Side-chain swaps in a minibinder for a hemerythrin-like protein

The target is a hemerythrin-like domain-containing protein from Pseudomonadota: MAMNKSHAPAAQKGVLGMLIDDHREAQRLFKEFKSAKDPARQEEIVRHACTALTAHTKIEEEHFYPFLRDADADAFGSLLDEATVEHASAKDLIAQLEAMKPADDLYEAHFTVLGEYTNHHIKEEEDELFPKVIDKAIDLRGLEKPMEDTRREAMSAKASA

The starting binder has 81 residues: QSSSRRESYLKLFQVVQRWFSRALRQLQAVEAAAARSAASREDVSRSARRERRERARRLKRRLEVYLRIMAALEEMMRRAQ

The predicted pose of the binder on its target:
């Protein structure tokens, strides 16, 4: 069941809303790729998704996950450990895609695997992690600016590369 | 071309297979721990039983995702022939 950010309390709404917006953009790109027939458009979608997912993963690993672990390791530790392993696999797929072109034999296959894996990750966060953050009344407002800054830097670095 | 493409699909399929095998071993470990507790009549808390069930549920969902991915790769291989 998809998380509705309009229902998040004020203390969590900014951060969870940012993450959910990322999730919806990634899902849009995966859906758009399935109907894209032009190789140039396919490459544009894939590179956009890889850049966005790299930035998303970075803000989670540098800010969101460590904050949650510090706040309550017993409540979050297992979920965060699982997510970190999943991120490593996603990063490997992203690196492979960034070195490929639409003409490569497995371009579509790699992006499909990344898409299914990312959708699984999204579902685990929205169904399990985010509700637990809200239930535990974890105040995320201090993370809003650091996460925004890190996202901006990560998106800018990929664009200039 | 066909041989090189099949080899490339096999490599990607094997990556997902390894993820599947790992998740399956984790699920088996969770289920074995539950069976040991029941057999020894060990008194485990309600919250510990709930966390174990939640972890098993997450692992089952992950296994389903990997099966869907492997099926998609097989279909892509068929279409590429």
């Amino acid at each position: 069941m998809a998380m509705n950010k309009s229902h998040a309390p004020a203390a969590q709404k900014g951060v969870l809303g940012m993450l959910i917006d990322d999730h919806r953009e990634a899902q849009r790109l995966f859906k758009e790729f399935k109907s894209a027939k032009d190789p140039a458009r396919q490459e544009e979608i894939v590179r956009h998704a890889c850049t966005a997912l790299t930035a998303h993963t970075k803000i989670e690993e540098e800010h969101f996950y460590p904050f949650l672990r510090d706040a309550d390791a017993d409540a979050f530790g297992s979920l965060l450990d699982e997510a970190t392993v999943e991120h490593a696999s996603a990063k490997d797929l992203i690196a492979q895609l960034e070195a490929m072109k639409p003409a490569d034999d497995l371009y579509e296959a790699h992006f499909t695997v990344l898409g299914e894996y990312t959708n699984h990750h999204i579902k685990e966060e929205e169904d399990e992690l985010f509700p637990k953050v809200i239930d535990k009344a974890i105040d995320l407002r201090g993370l809003e600016k650091p996460m925004e800054d890190t996202r901006r830097e990560a998106m800018s670095a990929k664009a200039s590369a | 071309q066909s041989s090189s493409r099949r080899e490339s699909y096999l490599k990607l399929f094997q990556v997902v297979q390894r993820w599947f095998s790992r998740a399956l071993r984790q699920l088996q470990a969770v289920e074995a721990a539950a069976a040991r507790s029941a057999a020894s009549r060990e008194d485990v808390s309600r919250s510990a039983r709930r966390e174990r069930r939640e972890r098993a549920r997450r692992l089952k969902r992950r296994l389903e995702v990997y099966l869907r991915i492997m099926a998609a790769l097989e279909e892509m291989m068929r279409r590429a022939q």

The binder lays two helices across a mostly helical site. The first reaches the target's loop at Asp105 and Leu106 and runs past Ala109, Val113 and Tyr117. The second follows Val113, Tyr117 and His120 toward an acidic region that includes Glu82, Glu86, Glu124 and Glu128. All structures here are predicted, and every outcome is computed from them rather than measured. Each candidate makes swaps in the best binder so far, called the parent.

What does R68L+R79T do to the second helix? Binder Arg68 grazes target Glu116, and Arg79 forms a salt bridge with target Glu108. Predicted affinity falls, and the starting design remains the parent. The candidate cannot be placed reliably on the target. Both swaps remove positive charge near a glutamate, which may be the cost.

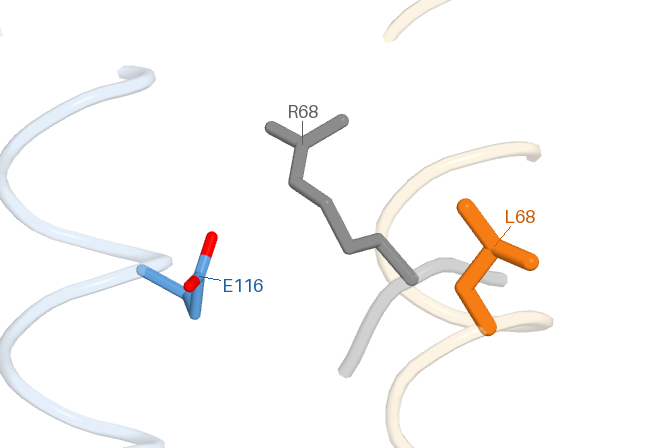
R68L beside target Glu116, with the old side chain in gray, the new one in orange and the target in blue. These views use one predicted model apiece and draw its polar contacts as dashes; the description keeps to bonds found in a majority of the models.

How does R68Y fare alone? It replaces the arginine that brushes target Glu116 with an aromatic ring. The swap is predicted to destabilize the complex and is dropped. The binding pose is uncertain, but even a glancing arginine may offer useful attraction to an acidic surface.

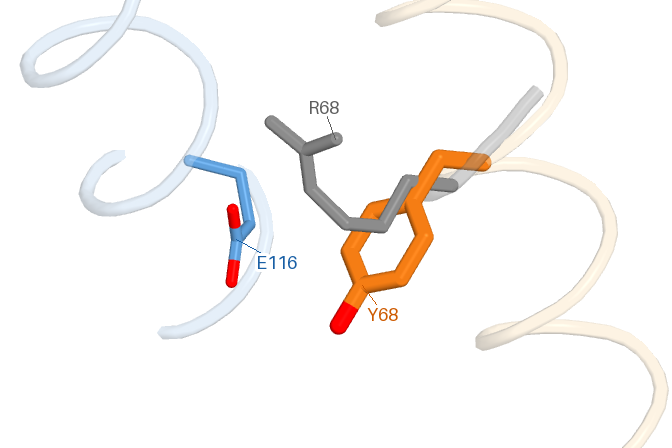
R68Y near target Glu116.

What about R61Y+I69L? Binder Arg61 pairs with target Glu124 and Glu128, while Ile69 rests against target Val113 and Glu116. The modelled interface deteriorates, so the parent stays. With no dependable structure, either the missing charge or leucine's different branching could be responsible.

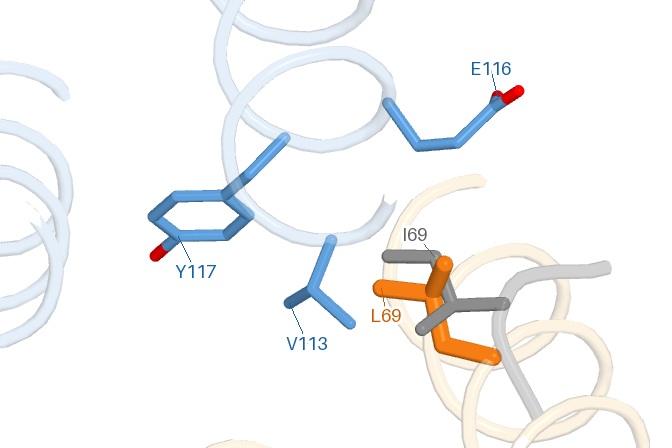
I69L with target Val113, Glu116 and Tyr117.

Can R61H+R79K stand in for two arginines? Binder Arg61 bridges to target Glu124 and Glu128, and Arg79 to Glu108. Predicted affinity drops, and neither swap is kept. The model finds no convincing arrangement. Lysine retains its charge while histidine is shorter and mostly neutral, making position 61 the likelier, though unproven, cause.

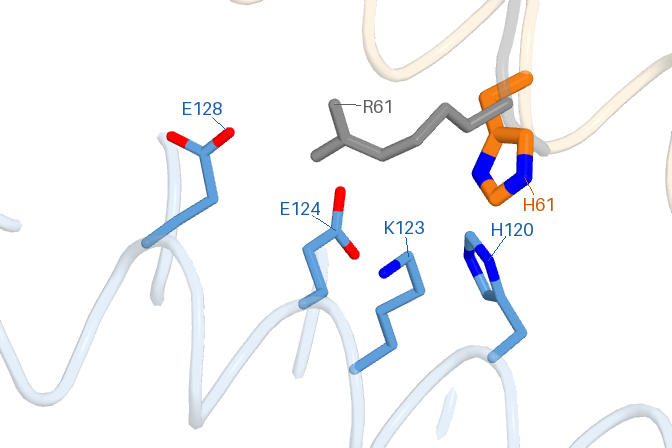
R61H among target His120, Lys123, Glu124 and Glu128.

What happens with V65M? Binder Val65, midway along the second helix, touches target His120. Predicted affinity rises sharply, and this candidate becomes the parent. Met65 lies against target Glu116 and Tyr117 as well as His120, so its long, flexible chain probably fills space that valine cannot reach. Elsewhere, binder Tyr9 gains a hydrogen bond to the target's Asp105 backbone, while Trp19 loses its packing against target Ser89 and Val113.

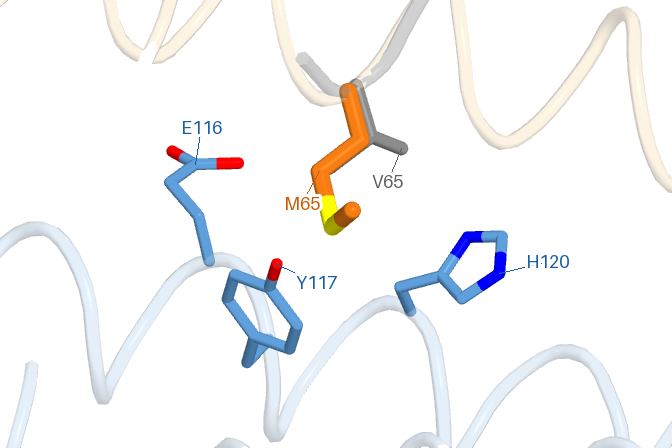
V65M with target Glu116, Tyr117 and His120.

How does this parent respond to R61Y+R68Q? Binder Arg61 still pairs with target Glu124 and Glu128, and Arg68 now has a salt bridge to Glu116. The modelled interface deteriorates badly, and both arginines stay. No trustworthy pose emerges. Neutral side chains cannot replace these salt bridges, a plausible reason for the decline.

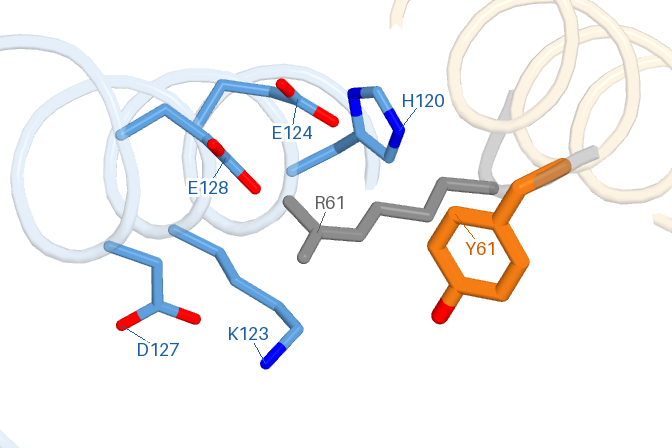
R61Y among target His120, Lys123, Glu124, Asp127 and Glu128.

What comes of S8F+I69Y? Binder Ser8 sits against target Leu106, and Ile69 against Val113, Glu116 and Tyr117. The pair is predicted to destabilize the complex severely and is discarded. The placement is too uncertain to show contacts, but either ring might crowd a spot occupied by a smaller residue.

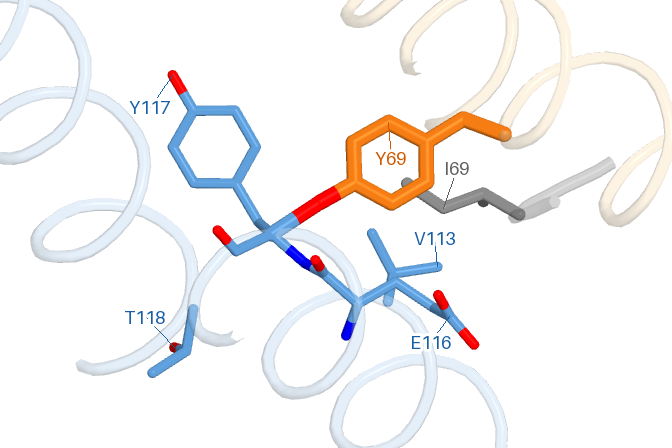
I69Y with target Val113, Glu116, Tyr117 and Thr118.

Where does M65F+R79E lead? Binder Met65 covers target Glu116, Tyr117 and His120, and Arg79 pairs with Glu108. Predicted affinity falls steeply, leaving the parent unchanged. The model cannot settle on a complex. A rigid ring may fit less well than methionine, and Glu79 could repel target Glu108, but the two effects cannot be separated.

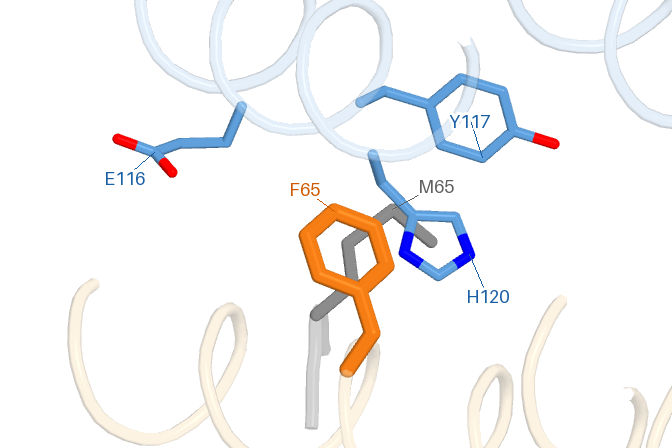
M65F beside target Glu116, Tyr117 and His120.

What does W19Y do on the first helix? In this parent, binder Trp19 leans on target Tyr117. The modelled interface improves, and the swap is carried forward. Tyr19 only skims Tyr117, while binder Arg61 picks up a contact with target Lys123. These contacts do not readily explain the gain, though a smaller ring may let the helices sit more comfortably.

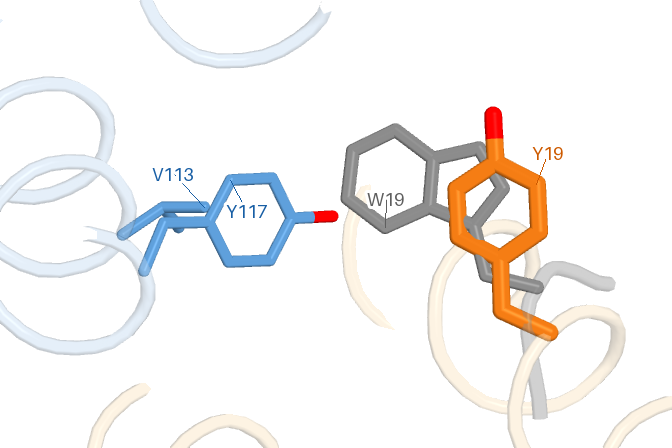
W19Y near target Val113 and Tyr117.

And R5K+M65Y? Binder Arg5 forms a salt bridge with target Asp105, and Met65 nestles against Glu116, Tyr117 and His120. Predicted affinity drops a long way, so the parent stands. There is no reliable structure to inspect. Lysine preserves the charge, so suspicion falls on another aromatic ring at 65, although that swap is not tested alone.

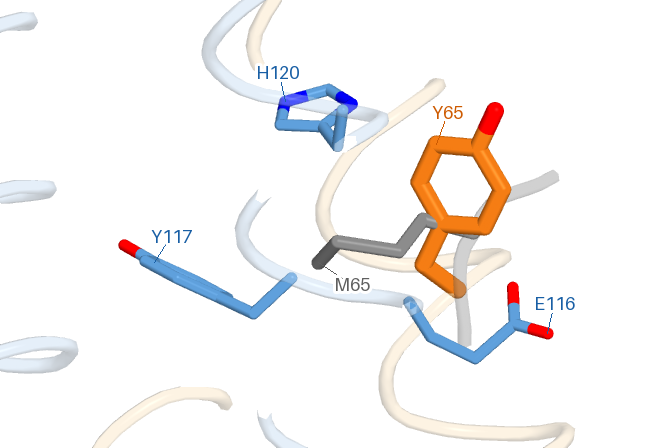
M65Y beside target Glu116, Tyr117 and His120.

What follows from Y19H+I69V? Binder Tyr19 has only slight contact with target Tyr117, while Ile69 touches Val113, Glu116 and Tyr117. Together the swaps are predicted to stabilize the complex, giving a new parent. His19 packs against Tyr117 and hydrogen-bonds to it, and Val69 keeps Val113 and Glu116. Binder Leu12 gains contact with target Ala109 and His110, and Tyr66 with Tyr117, although binder Glu54 and Arg57 lose salt bridges. Smaller side chains may allow closer seating, but neither swap can take the credit alone.

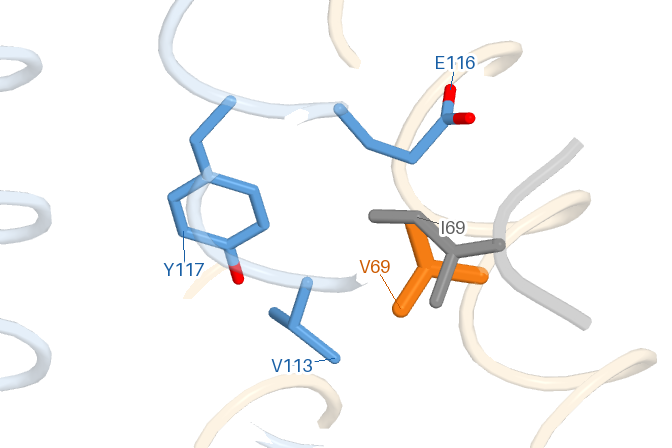
I69V with target Val113, Glu116 and Tyr117.

Does S8Q make a difference? Binder Ser8 lies against Leu106 in the target's loop. Predicted affinity is essentially unchanged, and the parent keeps its serine. Gln8 touches the same leucine, so its extra length apparently finds no new partner.

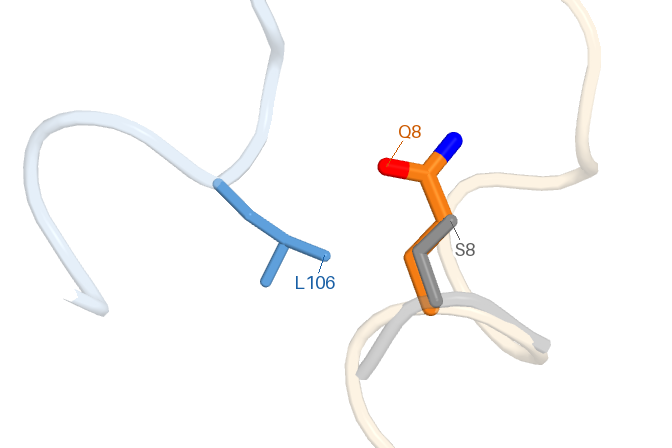
S8Q next to target Leu106.

What is the effect of R58Q+R68H? Binder Arg58 hydrogen-bonds to target Ser78, touches Leu79 and forms a salt bridge with Glu82, while Arg68 just reaches Glu116. The modelled interface deteriorates, and the candidate is set aside. Gln58 retains only the bond to Ser78, and His68 makes no lasting contact. Binder Arg62 now pairs with target Glu82, but Arg61 loses Glu128 and Met65 loses Glu116. Less positive charge facing this acidic surface is a likely cause.

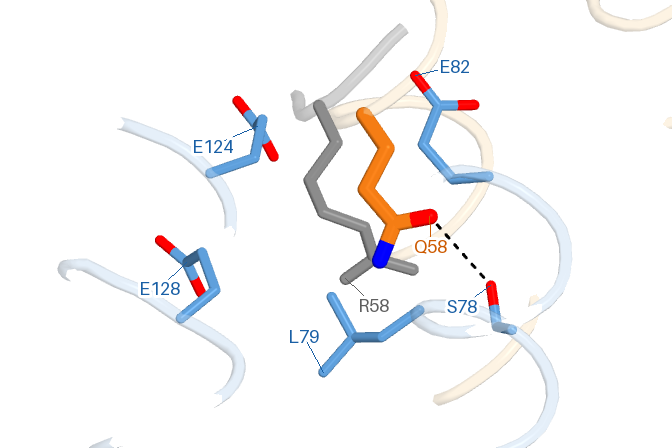
R58Q among target Ser78, Leu79, Glu82, Glu124 and Glu128.

How does L12N play out? Binder Leu12, on the first helix, sits against target Ala109, His110 and Val113. Predicted affinity falls heavily, and leucine stays. Asn12 leaves that patch and merely brushes target Leu106, while binder His19 loses its hold on Tyr117. A short polar amide probably cannot replace the hydrophobic packing that seats this helix.

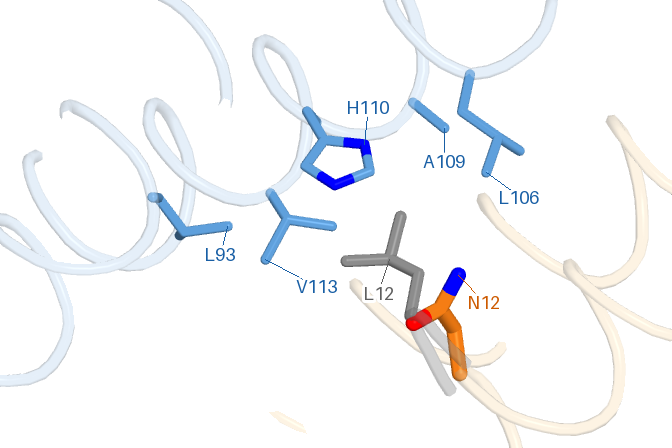
L12N with target Leu93, Leu106, Ala109, His110 and Val113.

What does R5V+V15T bring? Binder Arg5 now rests on target Asp105 without a salt bridge, and Val15 has no consistent partner. Predicted affinity rises, and both swaps enter the parent. Val5 still touches Asp105, and Thr15 hydrogen-bonds to target Gln96. Binder Ser4 and Ser8 also engage Asp105, and Lys11 meets Gln96, while Tyr9 loses target Leu106. Threonine offers a hydroxyl in a valine-like shape, which may help, though the swaps are only tested together.

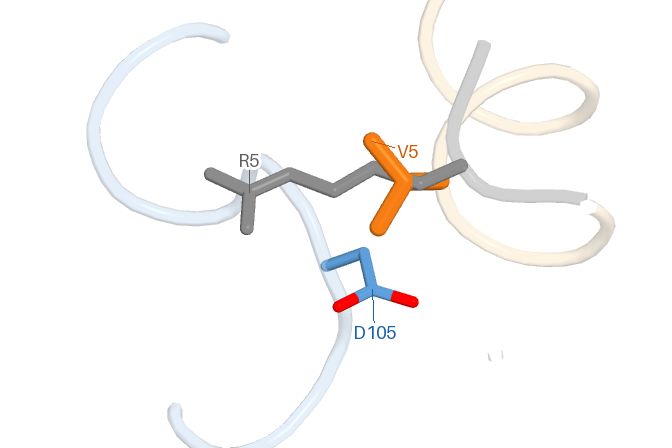
R5V next to target Asp105.

What changes with R55S+R62H? Binder Arg55 grazes target Glu82. Arg62 hydrogen-bonds to the Glu82 backbone, forms a salt bridge with Glu86 and touches His120. The modelled interface holds about level, so the parent is retained. Ser55 hydrogen-bonds to Glu82, and His62 still touches Glu86 and His120 without the salt bridge. Binder Arg18 gains a salt bridge to target Asp92 as other first-helix contacts slip, so gains and losses may cancel.

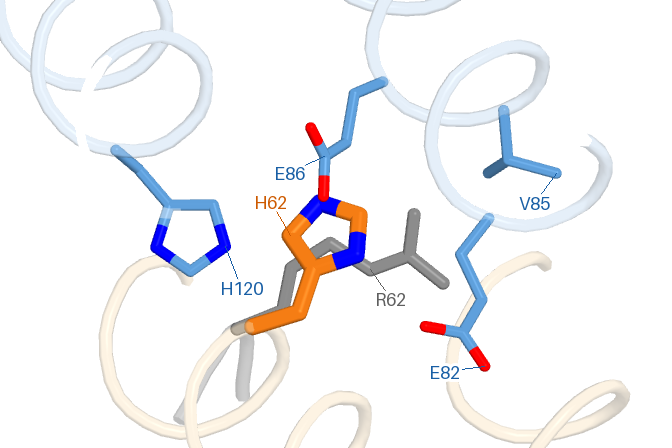
R62H among target Glu82, Val85, Glu86 and His120.

The best design overall carries R5V+V15T+W19H+V65M+I69V. Its interface is modelled with confidence, and its predicted affinity is far above that of the start.

Its sequence is: QSSSVRESYLKLFQTVQRHFSRALRQLQAVEAAAARSAASREDVSRSARRERRERARRLKRRLEMYLRVMAALEEMMRRAQ

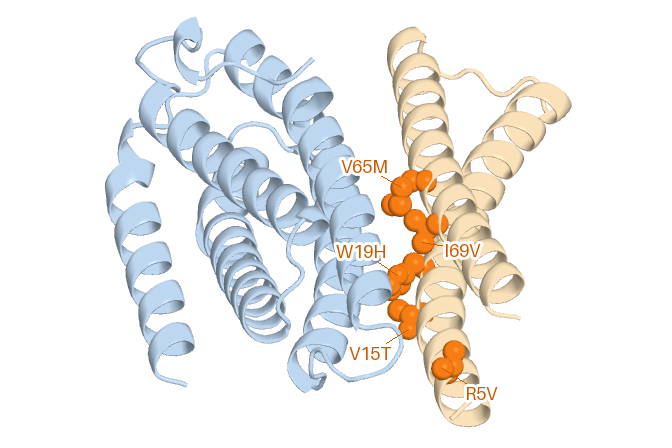
The final complex, with the target in pale blue, the binder in pale orange and the side chains that differ from the start as orange spheres.

The predictions favor a core of moderately sized hydrophobic side chains. Binder Leu12 against target Ala109, His110 and Val113, and Met65 against Glu116, Tyr117 and His120, have the clearest support from single swaps. Val69, Leu73 and Met76 extend that packing in the final model, and Tyr66 adds contact with target Tyr117. Beside this core, the favored design uses compact polar residues: His19 hydrogen-bonds to target Asp92 and Tyr117, Thr15 to Gln96, and Ser4 to Asp105.

Along the target's acidic region, the predictions favor keeping binder Arg58 facing Glu82 and Arg61 facing Glu124 and Glu128, as well as Arg68 near Glu116, though only position 68 is tested alone. Positions 55 and 62 look more forgiving, and position 8 accepts serine or glutamine. The models argue against asparagine at 12, tyrosine at 68 and, on the weaker evidence of paired swaps, aromatic rings at 65 or 69.